The target is the LexA repressor from Blautia, and the sequence shown may be one domain of it. The binder is a nanobody, and both chains are numbered sequentially from their first residue.

Target sequence: MKTEPTKRQMDVYNFIVAYITKNMYSPSVRDICKAIGINSTSAVWVHLEALKRWGLIDYQPAQTRSIVLKGYKLVKE

Starting binder sequence, the first template: QVQLVESGGGLVQAGGSLKVSCAASGRTFSTATMAWFRQAPGKEREFVSGINRDRIKLYADSVKGRFTISRDNTKNTVSLQMDSLKPEDTAVYYCAADTRSDGTVTPTEPWDYWGQGTQVTVSS

Every structure and every binding effect described here is computed; none has been measured.

### Candidate 1: D to Q at position 102 and G to Q at position 103

Here the paired mutations, D to Q at position 102 and G to Q at position 103, are predicted to lower binding by a large margin. Both positions lie in CDR3. In the template, the binder's D102 forms a salt bridge with the target's K22, while G103 makes only marginal contact with T21 and K22. Glutamine is uncharged, so the salt bridge cannot survive the change at position 102. The variant has no reliable modelled placement, so its new contacts cannot be read, and the two mutations cannot be separated. The template is unchanged.

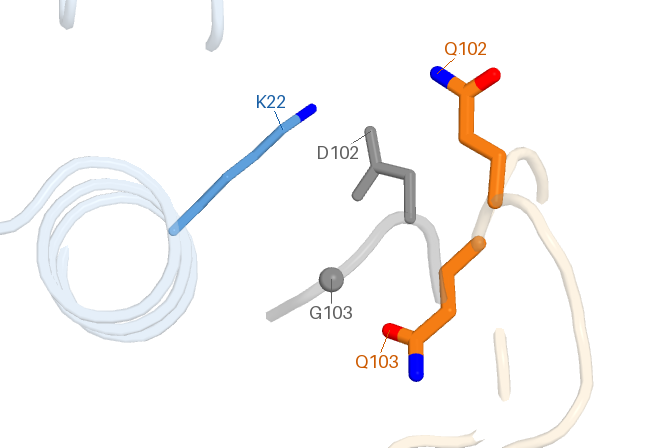
D to Q at position 102 and G to Q at position 103, laid onto the earlier design's pose, with the old side chains in gray, the new ones in orange and the target's K22 in blue. Dashes in these pictures mark polar contacts in a single prediction; the discussion ignores those that don't recur across predictions.

### Candidate 2: Y to N at position 59 and E to W at position 109

Against the target, the form carrying Y to N at position 59 and E to W at position 109 is predicted to perform far worse than the template. Y59, in CDR2, pairs backbone to backbone with the target's K73 and rests its side chain against V75. E109, in CDR3, lies against N14. Asparagine is smaller and more polar than tyrosine, which probably suits V75 less well, while tryptophan brings much more bulk to N14. The model gives no dependable placement, and neither mutation can be blamed alone. The template stays as it was.

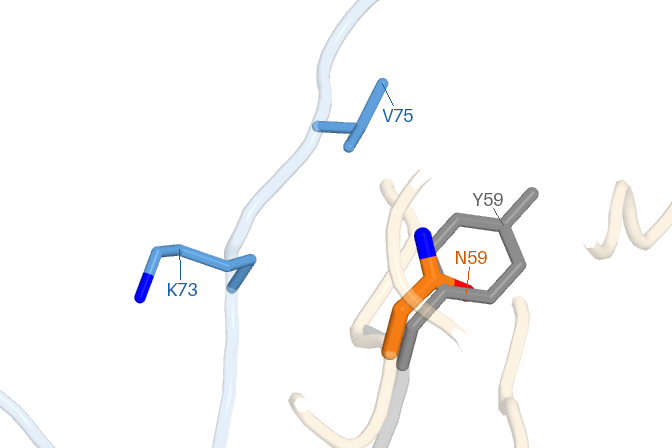
Y to N at position 59, shown with target residues K73 and V75.

### Candidate 3: G to D at position 103

Provided G to D at position 103 is present, the binder's hold on the target is predicted to loosen severely. This CDR3 glycine touches the target's T21 and K22 only lightly. An acidic side chain near the basic K22 might look favourable on charge alone, but the prediction does not bear that out. One possible reason is size: aspartate places a side chain where glycine has none. With no trustworthy placement for the variant, this remains an inference. The glycine is retained.

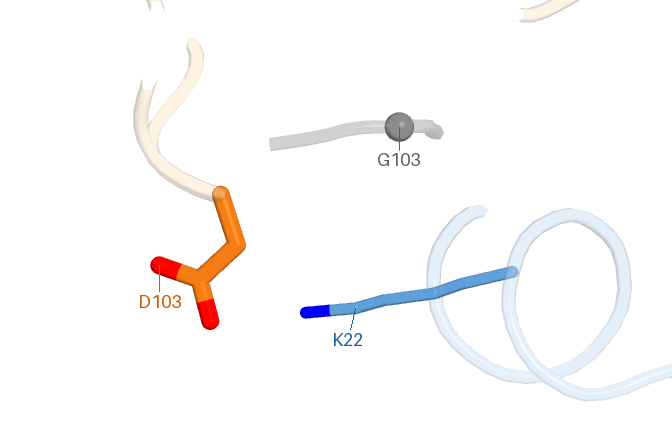
G to D at position 103, laid onto the earlier design's pose, with target residue K22.

### Candidate 4: I to Y at position 56

Here I to Y at position 56 is predicted to lower binding plainly. I56, in CDR2, sits against the target's M24, L74 and K76. Tyrosine keeps M24 and K76 but loses L74, and the whole binder shifts in the model. T33, F47 and A60 gain contacts with T21, V17 and Y72 respectively. In exchange, L58 leaves T21, T104 leaves A18, and the salt bridge between D102 and K22 disappears. The larger, more polar tyrosine is probably a poorer match for this largely hydrophobic contact. The template keeps I56.

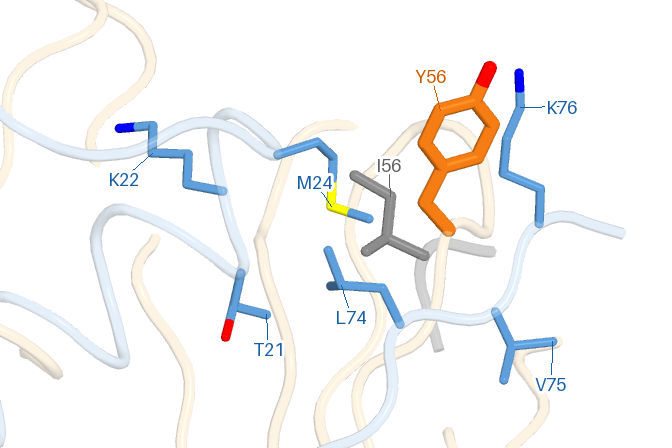
I to Y at position 56, with target residues T21, K22, M24, L74, V75 and K76.

### Candidate 5: G to Y at position 103

Against the target, the G to Y form at position 103 is predicted to perform far worse than the template. The starting point is again the CDR3 glycine with its slight contact to T21 and K22. Tyrosine adds a large aromatic side chain, which could in principle find new surface to cover, yet the model offers no convincing placement for it. The likely difficulty is bulk at a position that has carried none. Glycine stays in the template.

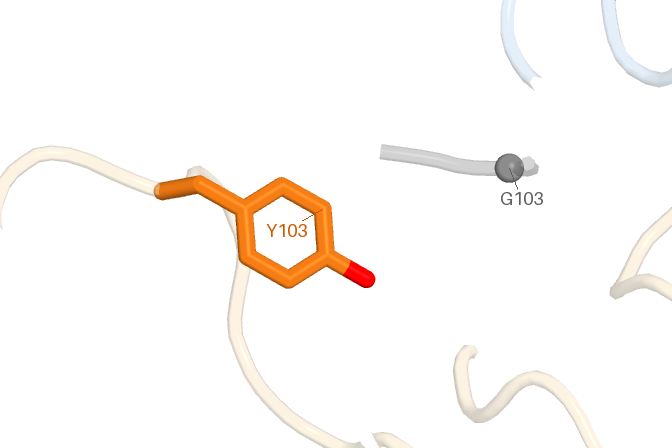
G to Y at position 103, laid onto the earlier design's pose, with no target residue close enough to be drawn.

### Candidate 6: L to Q at position 58

Provided L to Q at position 58 is present, the binder's hold on the target is expected to loosen greatly. L58, in CDR2, lies against three target residues: T21, Y72 and L74. Glutamine is similar in length to leucine but polar, so it probably gives up hydrophobic contact with Y72 and L74 without an evident replacement. The variant's position is too uncertain in the model to show what it touches instead. The mutation is not carried forward.

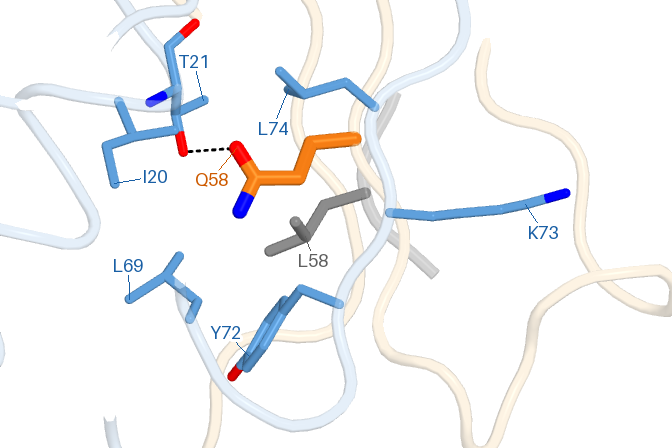
L to Q at position 58, with target residues I20, T21, L69, Y72, K73 and L74.

### Candidate 7: I to L at position 56

Here I to L at position 56 is predicted to lower binding plainly. The change is conservative, since the two side chains are equally large and equally nonpolar, differing only in where they branch. L56 even keeps M24, L74 and K76 and adds the target's T21, while A60 gains Y72. Nearby, however, K57 no longer lies against E77, and L58 loses its contact with T21. These small exchanges do not clearly account for the result. The template retains isoleucine.

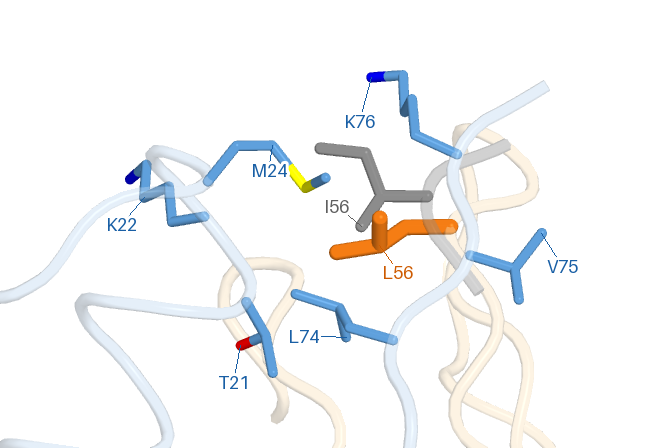
I to L at position 56, with target residues T21, K22, M24, L74, V75 and K76.

### Candidate 8: G to E at position 103

Against the target, the G to E form at position 103 performs far worse than the template in the predictions. Glutamate carries the same negative charge as aspartate on a longer side chain, and so could reach further towards the target's K22 from this CDR3 position. The calculation shows no benefit from that reach, nor a placement firm enough to interpret. The added side chain itself is the plausible cost, whatever its charge. The glycine, with its light contact to T21 and K22, remains.

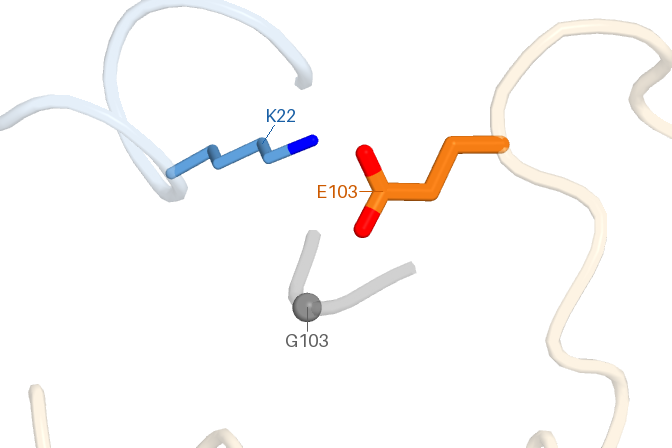
G to E at position 103, laid onto the earlier design's pose, with target residue K22.

### Candidate 9: L to F at position 58

Provided L to F at position 58 is present, the binder's hold on the target is predicted to loosen greatly. Phenylalanine preserves the hydrophobic character of this CDR2 residue, so a loss of greasy contact with the target's T21, Y72 and L74 is not the obvious explanation. What changes is size and shape: a flat aromatic ring replaces a smaller branched chain, and the site may not accommodate it. No secure placement emerges to test that idea. L58 stays.

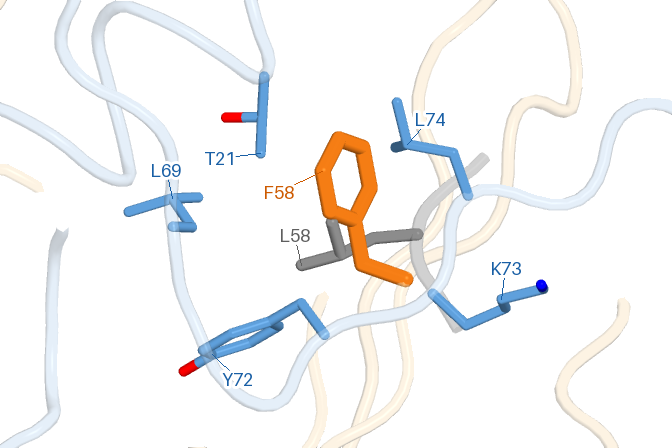
L to F at position 58, with target residues T21, L69, Y72, K73 and L74.

### Candidate 10: T to I at position 108

Here T to I at position 108 is predicted to lower binding by a large margin. T108, in CDR3, forms a hydrogen bond with the target's N14. The isoleucine side chain cannot form one, and in the model it rests against Y13 instead. A60 gains contact with Y72, but L58 loses T21 and T106 loses A18. Exchanging a polar contact with N14 for a hydrophobic one with Y13 is probably a poor bargain here. The template keeps its threonine.

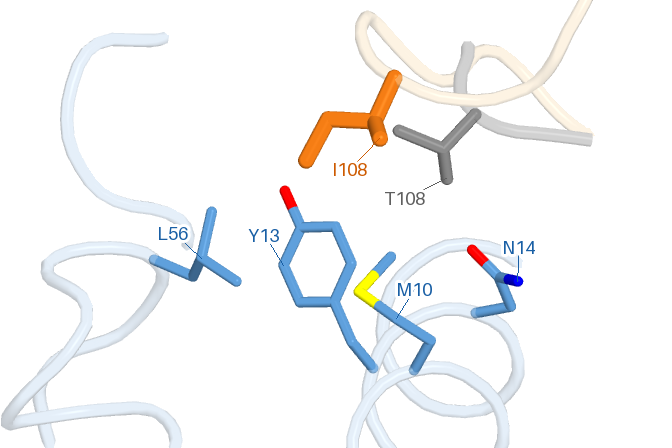
T to I at position 108, with target residues M10, Y13, N14 and L56.

### Candidate 11: R to K at position 53 and K to L at position 57

Against the target, the form carrying R to K at position 53 and K to L at position 57 is predicted to perform better than the template. Both residues are in CDR2. Position 53 has no lasting contact with the target before or after. K57 pairs backbone to backbone with V75, lies against V75 and E77, and forms a salt bridge with E77. L57 gives up only the salt bridge. Two backbone hydrogen bonds also appear, from D54 to K76 and between R55 and E77. Leucine's hydrophobic side chain plausibly suits V75, but the mutations are not tested apart. Both enter the new template.

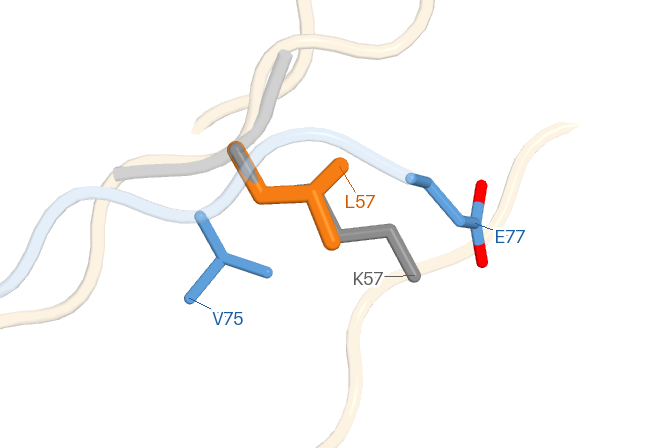
K to L at position 57, with target residues V75 and E77.

### Candidate 12: T to H at position 108

Provided T to H at position 108 is present, the binder's hold on the target is predicted to loosen plainly. Histidine, unlike isoleucine, can form hydrogen bonds, and H108 makes one to the target's Y72 while also lying against Y13. It no longer bonds to N14, although E109 now does. T106, meanwhile, loses V17. With polar contacts both lost and gained, the list does not settle why the result is worse; the greater size of histidine may contribute. T108 is kept.

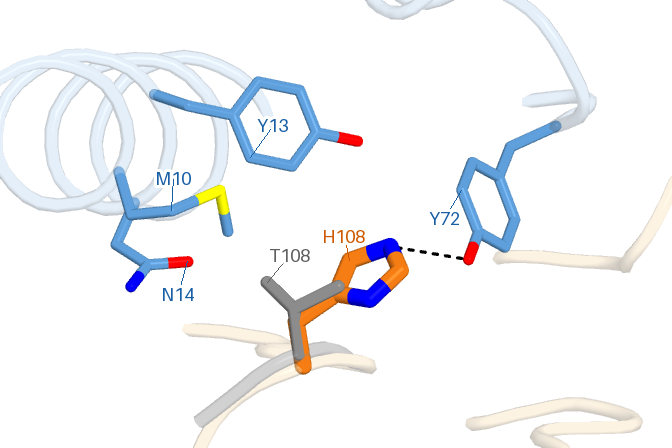
T to H at position 108, with target residues M10, Y13, N14 and Y72.

### Candidate 13: D to N at position 54 and L to Y at position 58

Here the paired CDR2 mutations, D to N at position 54 and L to Y at position 58, are predicted to lower binding by a large margin. In the current template, D54 makes a hydrogen bond to K76 through its own backbone, and L58 covers T21, Y72 and L74. Asparagine removes a negative charge; tyrosine puts a larger, partly polar ring in leucine's place. The second change may well be costly, but the pair is not separated and the modelled placement is not dependable. Neither mutation is adopted.

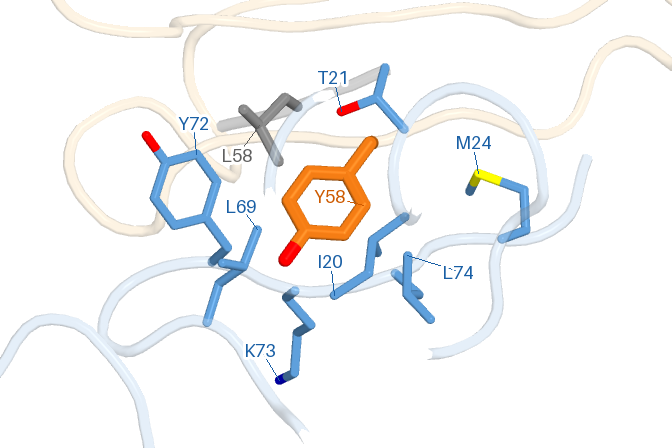
L to Y at position 58, with target residues I20, T21, M24, L69, Y72, K73 and L74.

### Candidate 14: V to I at position 105

Against the target, the V to I form at position 105 is predicted to perform better than the template. This CDR3 residue makes a backbone hydrogen bond to the target's T21 and rests its side chain against the same residue. Both contacts persist with isoleucine, and no others change. The contacts therefore do not explain the gain, though isoleucine's slightly larger hydrophobic side chain may cover T21 a little better. I105 joins K53 and L57 in the template.

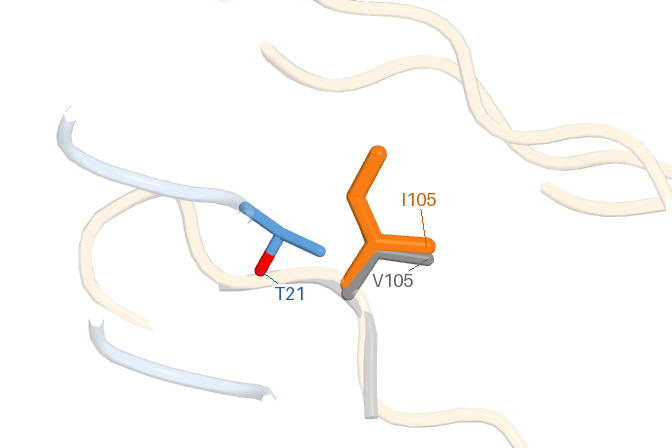
V to I at position 105, with target residue T21.

### Candidate 15: I to F at position 56

Provided I to F at position 56 is present, the binder's hold on the target is expected to loosen greatly. In the current template, I56 touches T21, M24, L74 and K76. Phenylalanine keeps M24 and K76 and reaches K22, but loses T21 and L74. The salt bridge between D102 and K22 also vanishes. Phenylalanine is as hydrophobic as the site could ask, so its bulky ring is the likelier problem. Isoleucine remains.

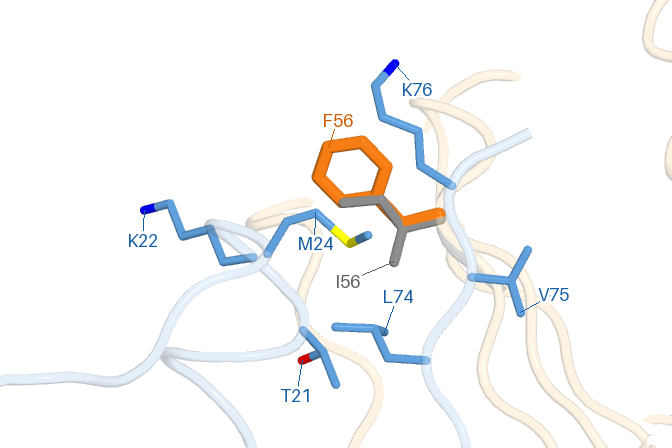
I to F at position 56, with target residues T21, K22, M24, L74, V75 and K76.

### Candidate 16: T to A at position 104

Here T to A at position 104 is predicted to raise binding. T104, in CDR3, lies against the target's A18; the smaller alanine keeps that contact and adds K22. Elsewhere, the side chain of N52 gains a hydrogen bond to the backbone of T21, whereas D102 loses its salt bridge with K22. A small, nonpolar residue plausibly sits well beside A18, and the loss of the salt bridge is evidently tolerated in the prediction. A104 is carried forward.

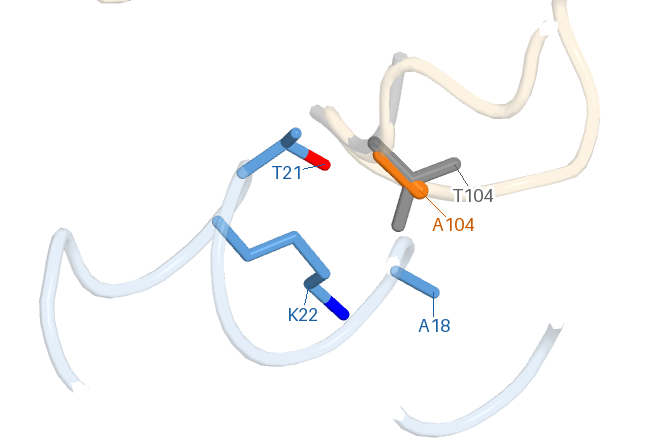
T to A at position 104, with target residues A18, T21 and K22.

### Candidate 17: Y to K at position 59 and E to S at position 109

Against the target, the form carrying Y to K at position 59 and E to S at position 109 is predicted to perform about on a par with the template. K59 keeps the backbone pairing with K73 but loses the side-chain contact with V75, and S109 only grazes N14. A60 gains Y72 and the D102 salt bridge with K22 returns, while N52 loses its bond to T21 and I56 loses T21 and K76. Gains and losses may roughly cancel. Without a predicted advantage, the pair is not adopted.

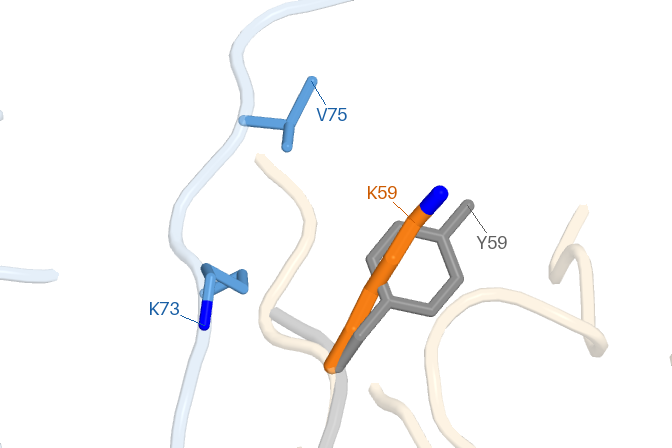
Y to K at position 59, with target residues K73 and V75.

### Candidate 18: A to L at position 104

Provided A to L at position 104 is present, the binder's hold on the target is predicted to loosen greatly. Leucine still touches A18 but loses K22. N52 gives up its hydrogen bond to the backbone of T21, and T106 loses A18. New contacts from A60 to Y72 and a hydrogen bond from E109 to N14 do not compensate. Leucine is nonpolar like alanine, so its extra bulk is the probable fault. The template keeps A104.

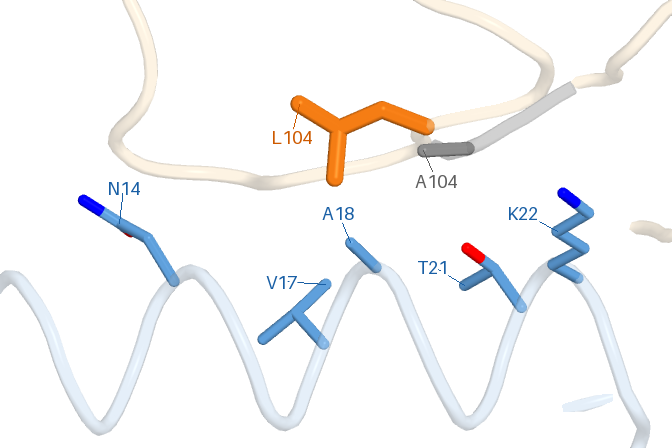
A to L at position 104, with target residues N14, V17, A18, T21 and K22.

### The resulting design

The best design is the template with K53, L57, A104 and I105, predicted to bind far better than the starting nanobody.

Final binder sequence: QVQLVESGGGLVQAGGSLKVSCAASGRTFSTATMAWFRQAPGKEREFVSGINKDRILLYADSVKGRFTISRDNTKNTVSLQMDSLKPEDTAVYYCAADTRSDGAITPTEPWDYWGQGTQVTVSS

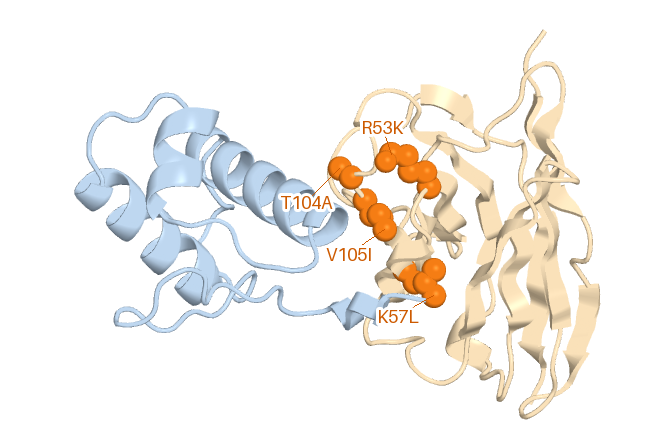
The whole final complex, with the target in pale blue, the binder in pale orange and the side chains that differ from the start as orange spheres.

### What this target asks of a binder

The predictions favour a CDR2 that pairs by its backbone with the target's 71 to 77 stretch and offers compact hydrophobic side chains. Position 56 should stay isoleucine: leucine, tyrosine and phenylalanine all fare worse. Position 58 favours leucine, since glutamine and phenylalanine each cost a great deal, and tyrosine fails in a pair. Leucine at position 57 appears welcome beside V75, although its gain came together with K53.

In CDR3, small size matters most at two neighbouring positions. Position 103 favours glycine; aspartate, glutamate and tyrosine all fail there, so neither charge nor aromaticity rescues an added side chain. Position 104 favours alanine over threonine, and leucine is far too costly. Position 105 favours isoleucine over valine against T21. Position 108 favours threonine, which bonds to N14; histidine and especially isoleucine do worse.

Some questions stay open. Positions 59 and 109 tolerate lysine with serine but not asparagine with tryptophan, and neither residue is tested alone. The D102 salt bridge with K22 looks dispensable, as the final design lacks it. The things to avoid, on these predictions, are bulk at positions 103 and 104, aromatic rings at positions 56 and 58, and a polar side chain at position 58.